The surface that this nanobody covered was mostly helical, with exposed hydrophobic side chains lying among polar and acidic ones, and a loop and a short stretch of strand alongside. It belonged to a RelE/ParE family toxin of a type II toxin-antitoxin system from Capnocytophaga. All structures and binding outcomes described here were computed, and none came from an assay.

The target sequence was: MWDVRWSFEAESQYIDILSFWIEHNFSNTYSQKIMKAVEEAEETLSQNPYIAEEKEDCKNGIYFKYRKIVILRNFSLIYIVREAVEIVAFWDNRQDPQKLEI

The starting nanobody was: QVQLVESGGGLVQAGGSLRLSCAASGSISGIVFVGWYRQAPGKQRELVAAIIPGGSTIYADSVKGRFTISRDNAKNTVYLQMNSLKPGDTAVYYCNLLARYNGRLRFYWGQGTQVTVSS

This is the structural model for those sequences.
């Protein structure tokens, strides 16, 4: 069973998304739904982090490899596998792509 | 483990004031944001005030200018000052925290405190 860890940047992105939907809806119901889906994804990754295909991208001339799970159709959970599963980004797919900041 | 205890509710006449408190106990590594929700009979629970990440406050339109949320991080306590109360503010008020516990974010709810505003 794998440890699942969040980078500071990924956790900040996650918190910002949860806060955005609470503020937008004046309710925490959708953010609770997001959190439940993320917890399920974390459990799945702890058991098998290779369920998603590895992808490669290039940002600012730097190549990197990553894996992606889609949460509730609208959010991307980006991770890499090292000694642990490291979640490196979390964002809403419908927002302006800021590119990954790994 | 983590317990939230609300206090300060009660019966008040319209135009009056109440101050709600929510004390958190247990091991919480960090409070990310705090909110006060209310639920009137037959209605869904709604957010009335929150302190969001970064420290900004938000309020439902129905309570702006009358309610003030604040917190004391040293005491792990959240407050809701409710002024100029109206009968429509009658509800059970719940505090809600999003906080880290053992490195994980979780929502925590209090048991609720009744606020009744008579005309």
């Amino acid at each position: 069973m794998w440890d699942v860890r969040w980078s500071f940047e990924a956790e900040s992105q996650y918190i910002d998304i949860l806060s955005f939907w609470i503020e937008h809806n004046f309710s925490n119901t959708y953010s609770q739904k997001i959190m439940k889906a993320v917890e399920e994804a974390e459990e799945t990754l702890s058991q098998n982090p290779y369920i998603a295909e590895e992808k490669e991208d290039c940002k600012n001339g730097i190549y990197f490899k990553y894996r992606k799970i889609v949460i509730l159709r609208n959010f991307s959970l980006i991770y890499i596998v090292r000694e642990a599963v490291e979640i490196v980004a979390f964002w809403d797919n419908r927002q302006d792509p800021q590119k990954l900041e790994i | 483990q983590v317990q939230l205890v609300e206090s300060g509710g009660g019966l008040v006449q319209a135009g009056g004031s109440l101050r709600l408190s929510c004390a958190a106990s247990g091991s919480i590594s960090g409070i990310v944001f705090v909110g006060w929700y209310r639920q009137a009979p037959g209605k869904q629970r709604e957010l009335v005030a929150a302190i969001i990440p970064g420290g900004s406050t938000i309020y439902a339109d129905s309570v702006k200018g009358r309610f003030t949320i604040s917190r004391d991080n040293a005491k792990n306590t959240v407050y809701l000052q409710m002024n100029s109360l109206k009968p429509g503010d009658t509800a059970v008020y719940y505090c809600n925290l999003l906080a880290r516990y053992n490195g994980r974010l979780r929502f925590y709810w209090g048991q609720g405190t009744q606020v009744t505003v008579s005309s």

Each design was made from the best one so far, called the parent, and compared with it. Replacements were always in the binder, whose three variable loops are CDR1, CDR2 and CDR3.

The first design, I58->W in CDR2, was predicted to bind far worse than the starting nanobody. Isoleucine had rested against target E23, whereas the tryptophan version could not be placed reliably on the target. The double ring may have been too bulky for this spot.

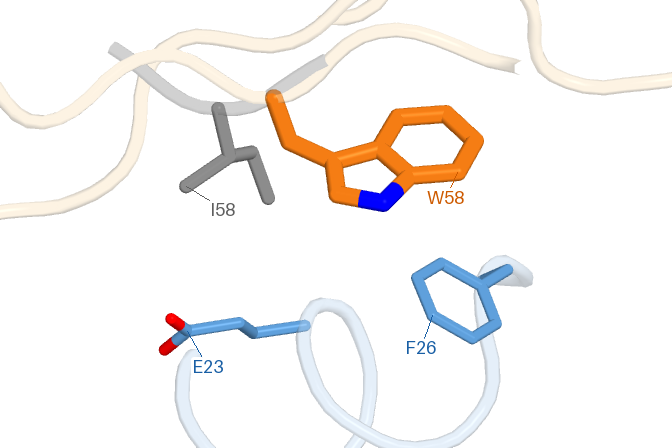
I58->W is shown with the old side chain in gray, the new one in orange, and target E23 and F26 in blue. Each close-up shows one of several predicted models, with close polar atoms joined by dashes; the text counts only contacts that most of the models share.

With F107->I in CDR3, computed binding went down. The phenylalanine had touched a broad patch made of target I22, N28, S31, Q32 and M35. Isoleucine is also hydrophobic, so its different shape may have mattered in this parent, but there was no trustworthy bound structure to show how.

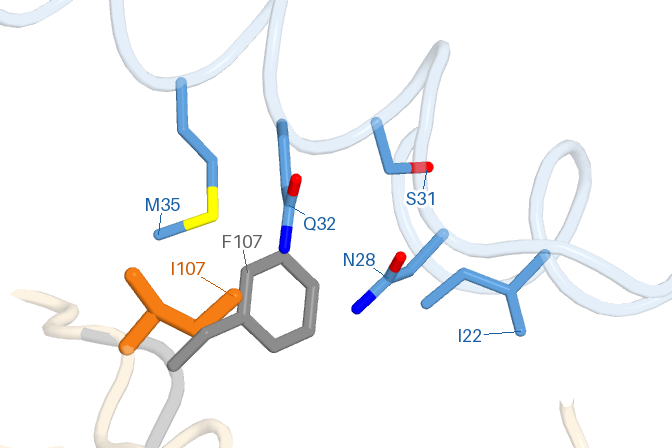
F107->I is shown with target I22, N28, S31, Q32 and M35.

Pairing V32->L in CDR1 with F107->K was predicted to be very harmful. Binder V32 had lain against target I15, and the lysine brought a charge to the partly hydrophobic patch under binder F107. Either change could have been costly, and the modelled complex was too uncertain to tell them apart.

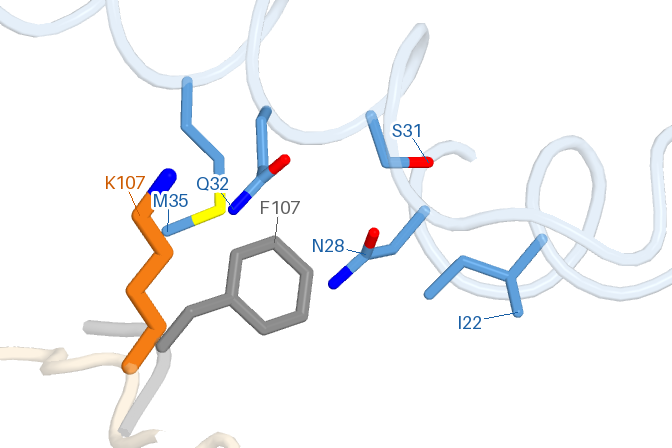
F107->K is laid onto the parent's pose beside target I22, N28, S31, Q32 and M35.

The CDR3 replacements G103->T and L105->P together lowered computed binding. Binder G103 had no steady partner, while L105 had covered target Y14 and I15. No dependable binding arrangement emerged. Removing glycine and adding proline both restrict the backbone, so either might have distorted the loop.

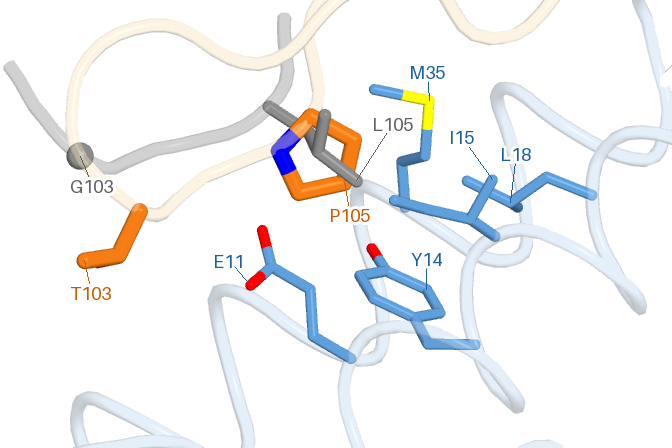
L105->P and G103->T appear with target E11, Y14, I15, L18 and M35.

N96->A, also in CDR3, was predicted to be harmful. The asparagine had formed a hydrogen bond with target N28, which alanine's methyl group could not supply, and binder F107 also lost touch with target S31. The pairing of the two asparagines probably helped to seat this part of the loop.

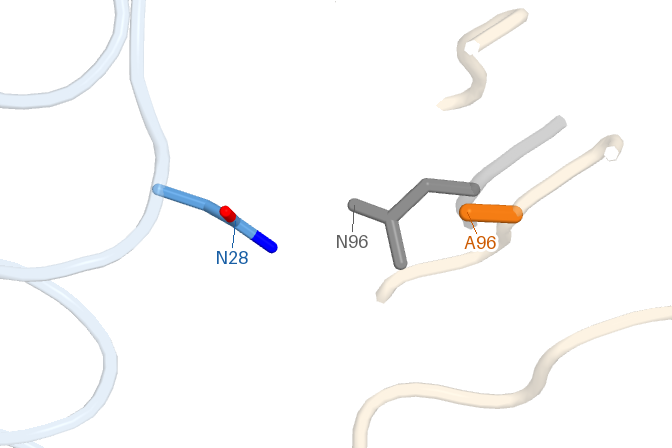
N96->A is shown beside target N28.

Computed binding went up greatly with F33->L in CDR1. Phenylalanine had touched target I22, and leucine reached both I22 and S19. Elsewhere, binder W109 gained a hydrogen bond to target Q32, although binder L98 left target M35. The smaller, more flexible side chain may have let the binder settle better against the helix. This design became the parent.

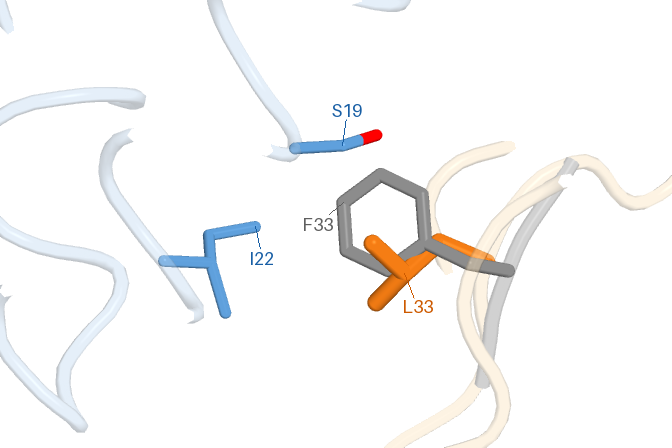
F33->L is shown with target S19 and I22.

On that parent, F107->T was predicted to be harmless, with about the same computed binding. Threonine kept only target M35 from the ring's broad patch. However, binder Y37 gained a hydrogen bond to target N28, and binder I52 and L98 met target E23 and M35, respectively. These gains may have offset the loss, a reminder that a residue with many contacts can still be replaceable. The parent kept F107.

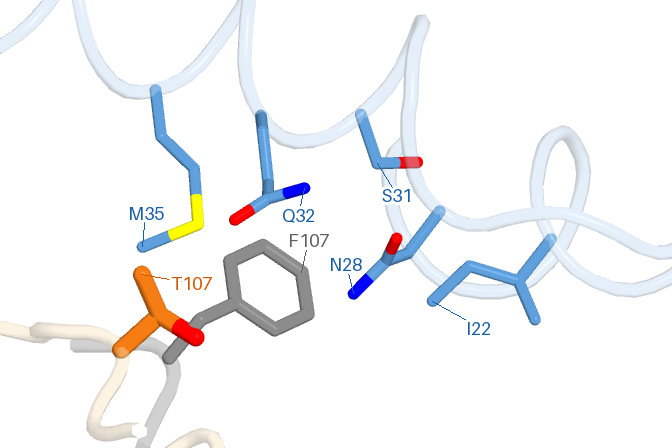
F107->T appears with target I22, N28, S31, Q32 and M35.

The design combining L33->F with P53->S in CDR2 was predicted to bind far worse. Proline had lain against target I15 and S19, while serine formed hydrogen bonds with target D16 and S19. Binder position 33 lost target S19, and binder W109 lost target N28 and Q32. Undoing the helpful leucine probably explained much of the drop, leaving serine's own effect unclear.

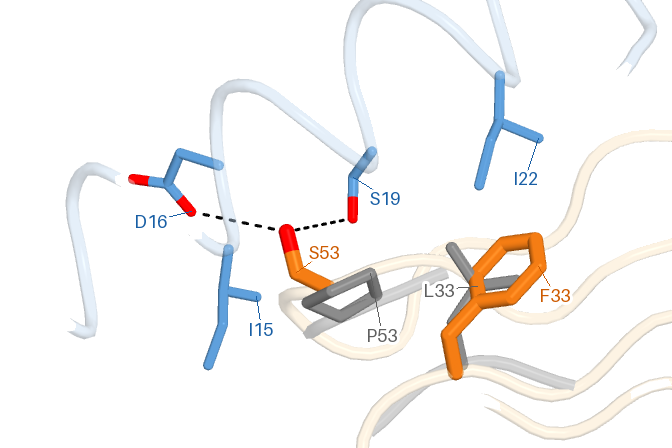
P53->S and L33->F are shown with target I15, D16, S19 and I22.

P53->Q together with R100->N in CDR3 sent computed binding sharply down. Glutamine made a hydrogen bond to target D16, and its backbone made one to target S19. However, binder R100's salt bridge to target E11 gave way to a glancing contact, and binder L33 lost target I22. The new bonds apparently did not repay the lost charge pairing and packing, though neither replacement was tested alone.

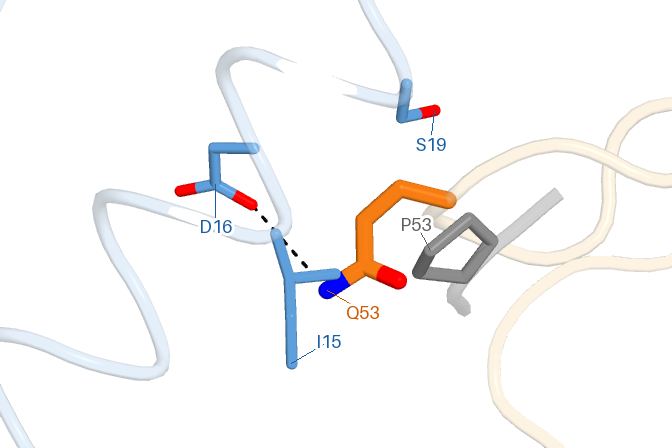
P53->Q is shown beside target I15, D16 and S19.

L105->K was predicted to be very harmful. Leucine had sat against target E11, Y14 and I15, and with lysine the binder had no convincing placement. Although lysine might seem a partner for the glutamate, burying its charge beside the tyrosine and isoleucine probably cost more than such a pairing could return.

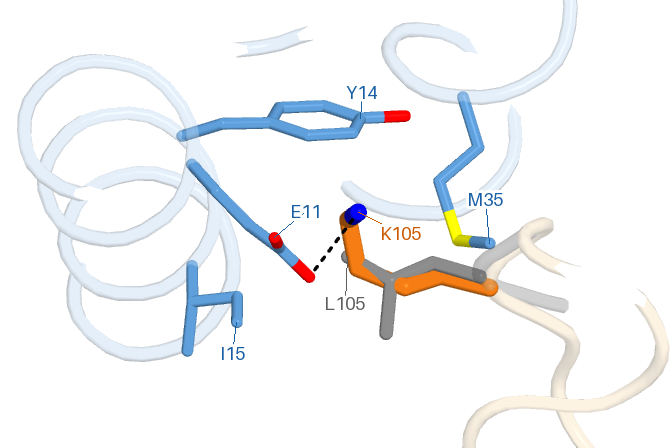
L105->K appears with target E11, Y14, I15 and M35.

L105->V was predicted to be helpful. Valine kept target E11 and I15 while giving up Y14. Meanwhile, binder R104 gained a hydrogen bond to the backbone of target V4, binder Y37 gained one to target N28, and binder R100 pressed against target E11. A shorter hydrophobic side chain may have allowed these other residues to draw closer. The new parent carried L33 and V105.

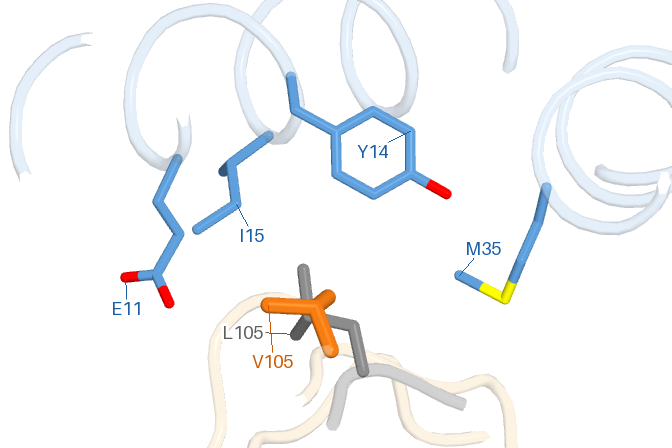
L105->V appears with target E11, Y14, I15 and M35.

With V105->I and the neighbouring R106->M, computed binding went down steeply. Isoleucine touched the same target residues as valine, but methionine only grazed target M35, whereas arginine had formed a salt bridge with target E39. Binder Y37 lost its hydrogen bond to target N28, and binder I58 and R100 lost packing against target F26 and E11, respectively. Both the missing charge and the extra bulk at position 105 could have contributed.

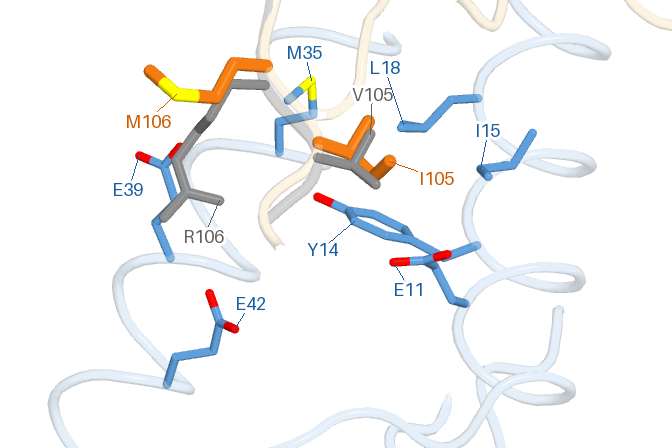
V105->I and R106->M are shown with target E11, Y14, I15, L18, M35, E39 and E42.

The I58->Y design was predicted to bind far worse. Tyrosine kept isoleucine's contacts with target E23 and F26 and even added a hydrogen bond to E23, so the local contacts did not explain the result. Binder R104 did lose its bond to the backbone of target V4. As suspected for tryptophan, a large ring here may have disturbed how the whole binder sat.

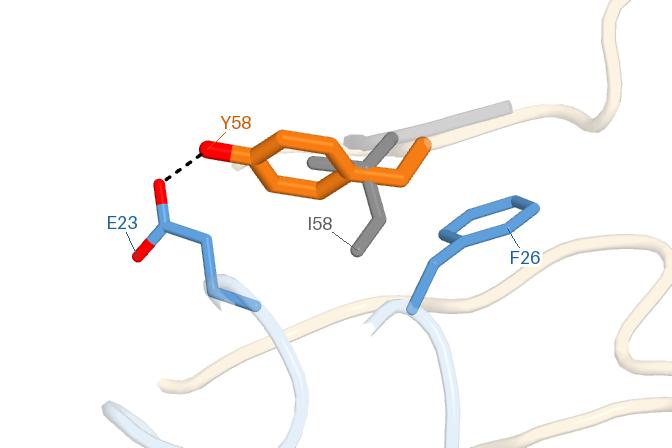
I58->Y is shown beside target E23 and F26.

Combining V32->F in CDR1 with G54->R in CDR2 raised computed binding. Phenylalanine lay on target I15, as valine had, and arginine brushed target D16, where glycine had made no lasting contact. Binder R106 gained target M35, while binder R100 lost its packing against target E11. Fuller cover of the isoleucine or attraction to the aspartate could have helped, but the two effects were not separated. Both replacements passed into the parent.

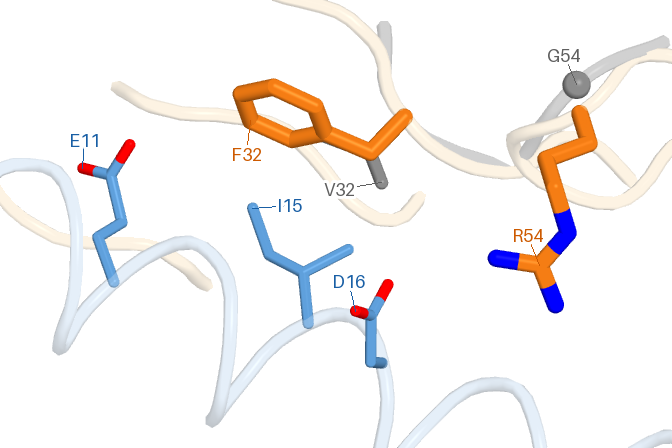
V32->F and G54->R are shown with target E11, I15 and D16.

L98->D in CDR3 was predicted to be harmful. Leucine had touched target L18, whereas aspartate formed hydrogen bonds with target N28 and Q32 and lay against Q32 and M35. The binder shifted, bringing its F32 onto target Y14, L18 and M35. Binder L33 lost target S19, binder I58 lost target E23, and the salt bridge from binder R100 to target E11 broke. Satisfying the new charged group seemed to come at the expense of established contacts.

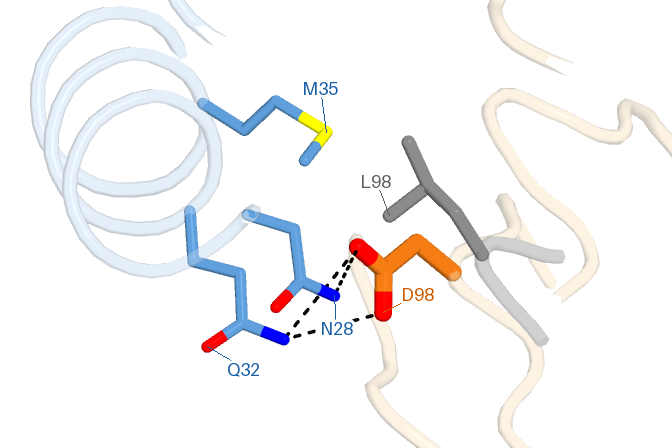
L98->D is shown with target N28, Q32 and M35, with the old binder laid onto the new pose.

Computed binding went down with V105->L, a return to the starting residue. In this parent valine touched target E11, Y14 and I15, and leucine did the same. Binder L98 gained target I15, but binder L33, R104 and R106 lost their respective contacts with target I22, V4 and M35. This supported the inference that valine's advantage lay in how it let the rest of the binder sit.

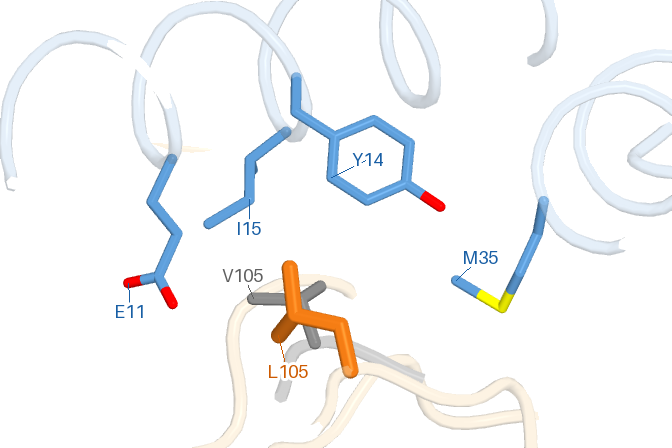
V105->L appears with target E11, Y14, I15 and M35.

The design with Y59->R in CDR2 and R104->G in CDR3 was predicted to bind worse. Binder position 59 only skimmed target F26 with either side chain. Glycine gave up both the hydrogen bond to the backbone of target V4 and the salt bridge to target E42. Binder R106 also lost its packing against target E39 and its own salt bridge to E42. These losses pointed to R104->G as the likelier cause, although it was not tested alone.

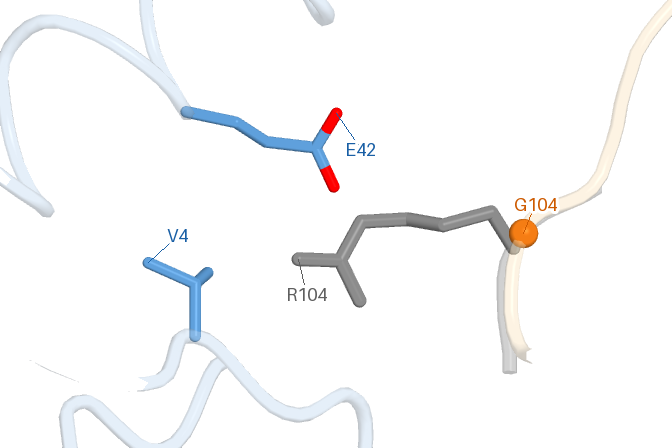
R104->G is shown beside target V4 and E42.

The best design overall carried V32->F, F33->L, G54->R and L105->V. It was predicted to bind far better than the starting nanobody, and its interface was modelled with confidence.

Its sequence was: QVQLVESGGGLVQAGGSLRLSCAASGSISGIFLVGWYRQAPGKQRELVAAIIPRGSTIYADSVKGRFTISRDNAKNTVYLQMNSLKPGDTAVYYCNLLARYNGRVRFYWGQGTQVTVSS

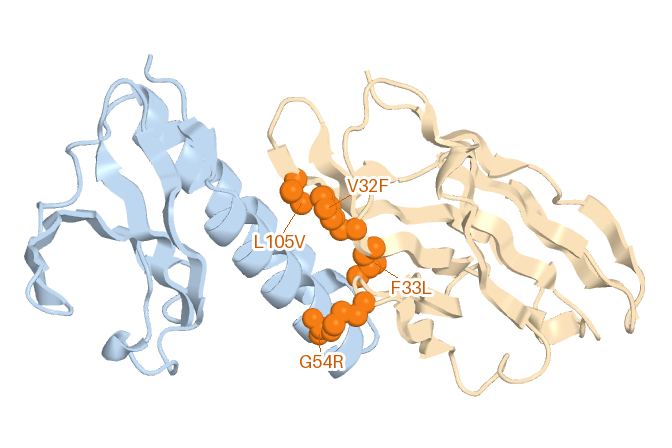
The whole final complex is shown with the target in pale blue, the binder in pale orange, and the side chains that differ from the start as orange spheres.

Taken together, the predictions favored hydrophobic side chains of the appropriate size along the target helix bearing Y14, I15, L18, S19 and I22. The clearest preferences were leucine over phenylalanine at binder position 33 and valine over leucine at 105, with leucine retained at 98. Binder F32 and R54 were favored as a pair. Binder P53 also lay on this helix, but was only ever replaced alongside another residue. Against target E23 and F26, binder position 58 did best as isoleucine.

Around that hydrophobic stretch, the favored design kept polar partners. Binder N96 and Y37 formed hydrogen bonds with target N28, and binder W109 with target Q32. Binder arginines 100, 104 and 106 met the target glutamates E11, E39 and E42, and every design that removed one was predicted to bind worse, though each also carried a second replacement. Binder F107 covered a broad patch, yet threonine was tolerated there in one parent.

The predictions argued against large aromatic rings at binder position 58, lysine at 105, aspartate at 98 and loss of the amide at 96. They also cautioned against judging a replacement by its new hydrogen bonds, since several designs gained them locally while losing contacts elsewhere, and their computed binding went down.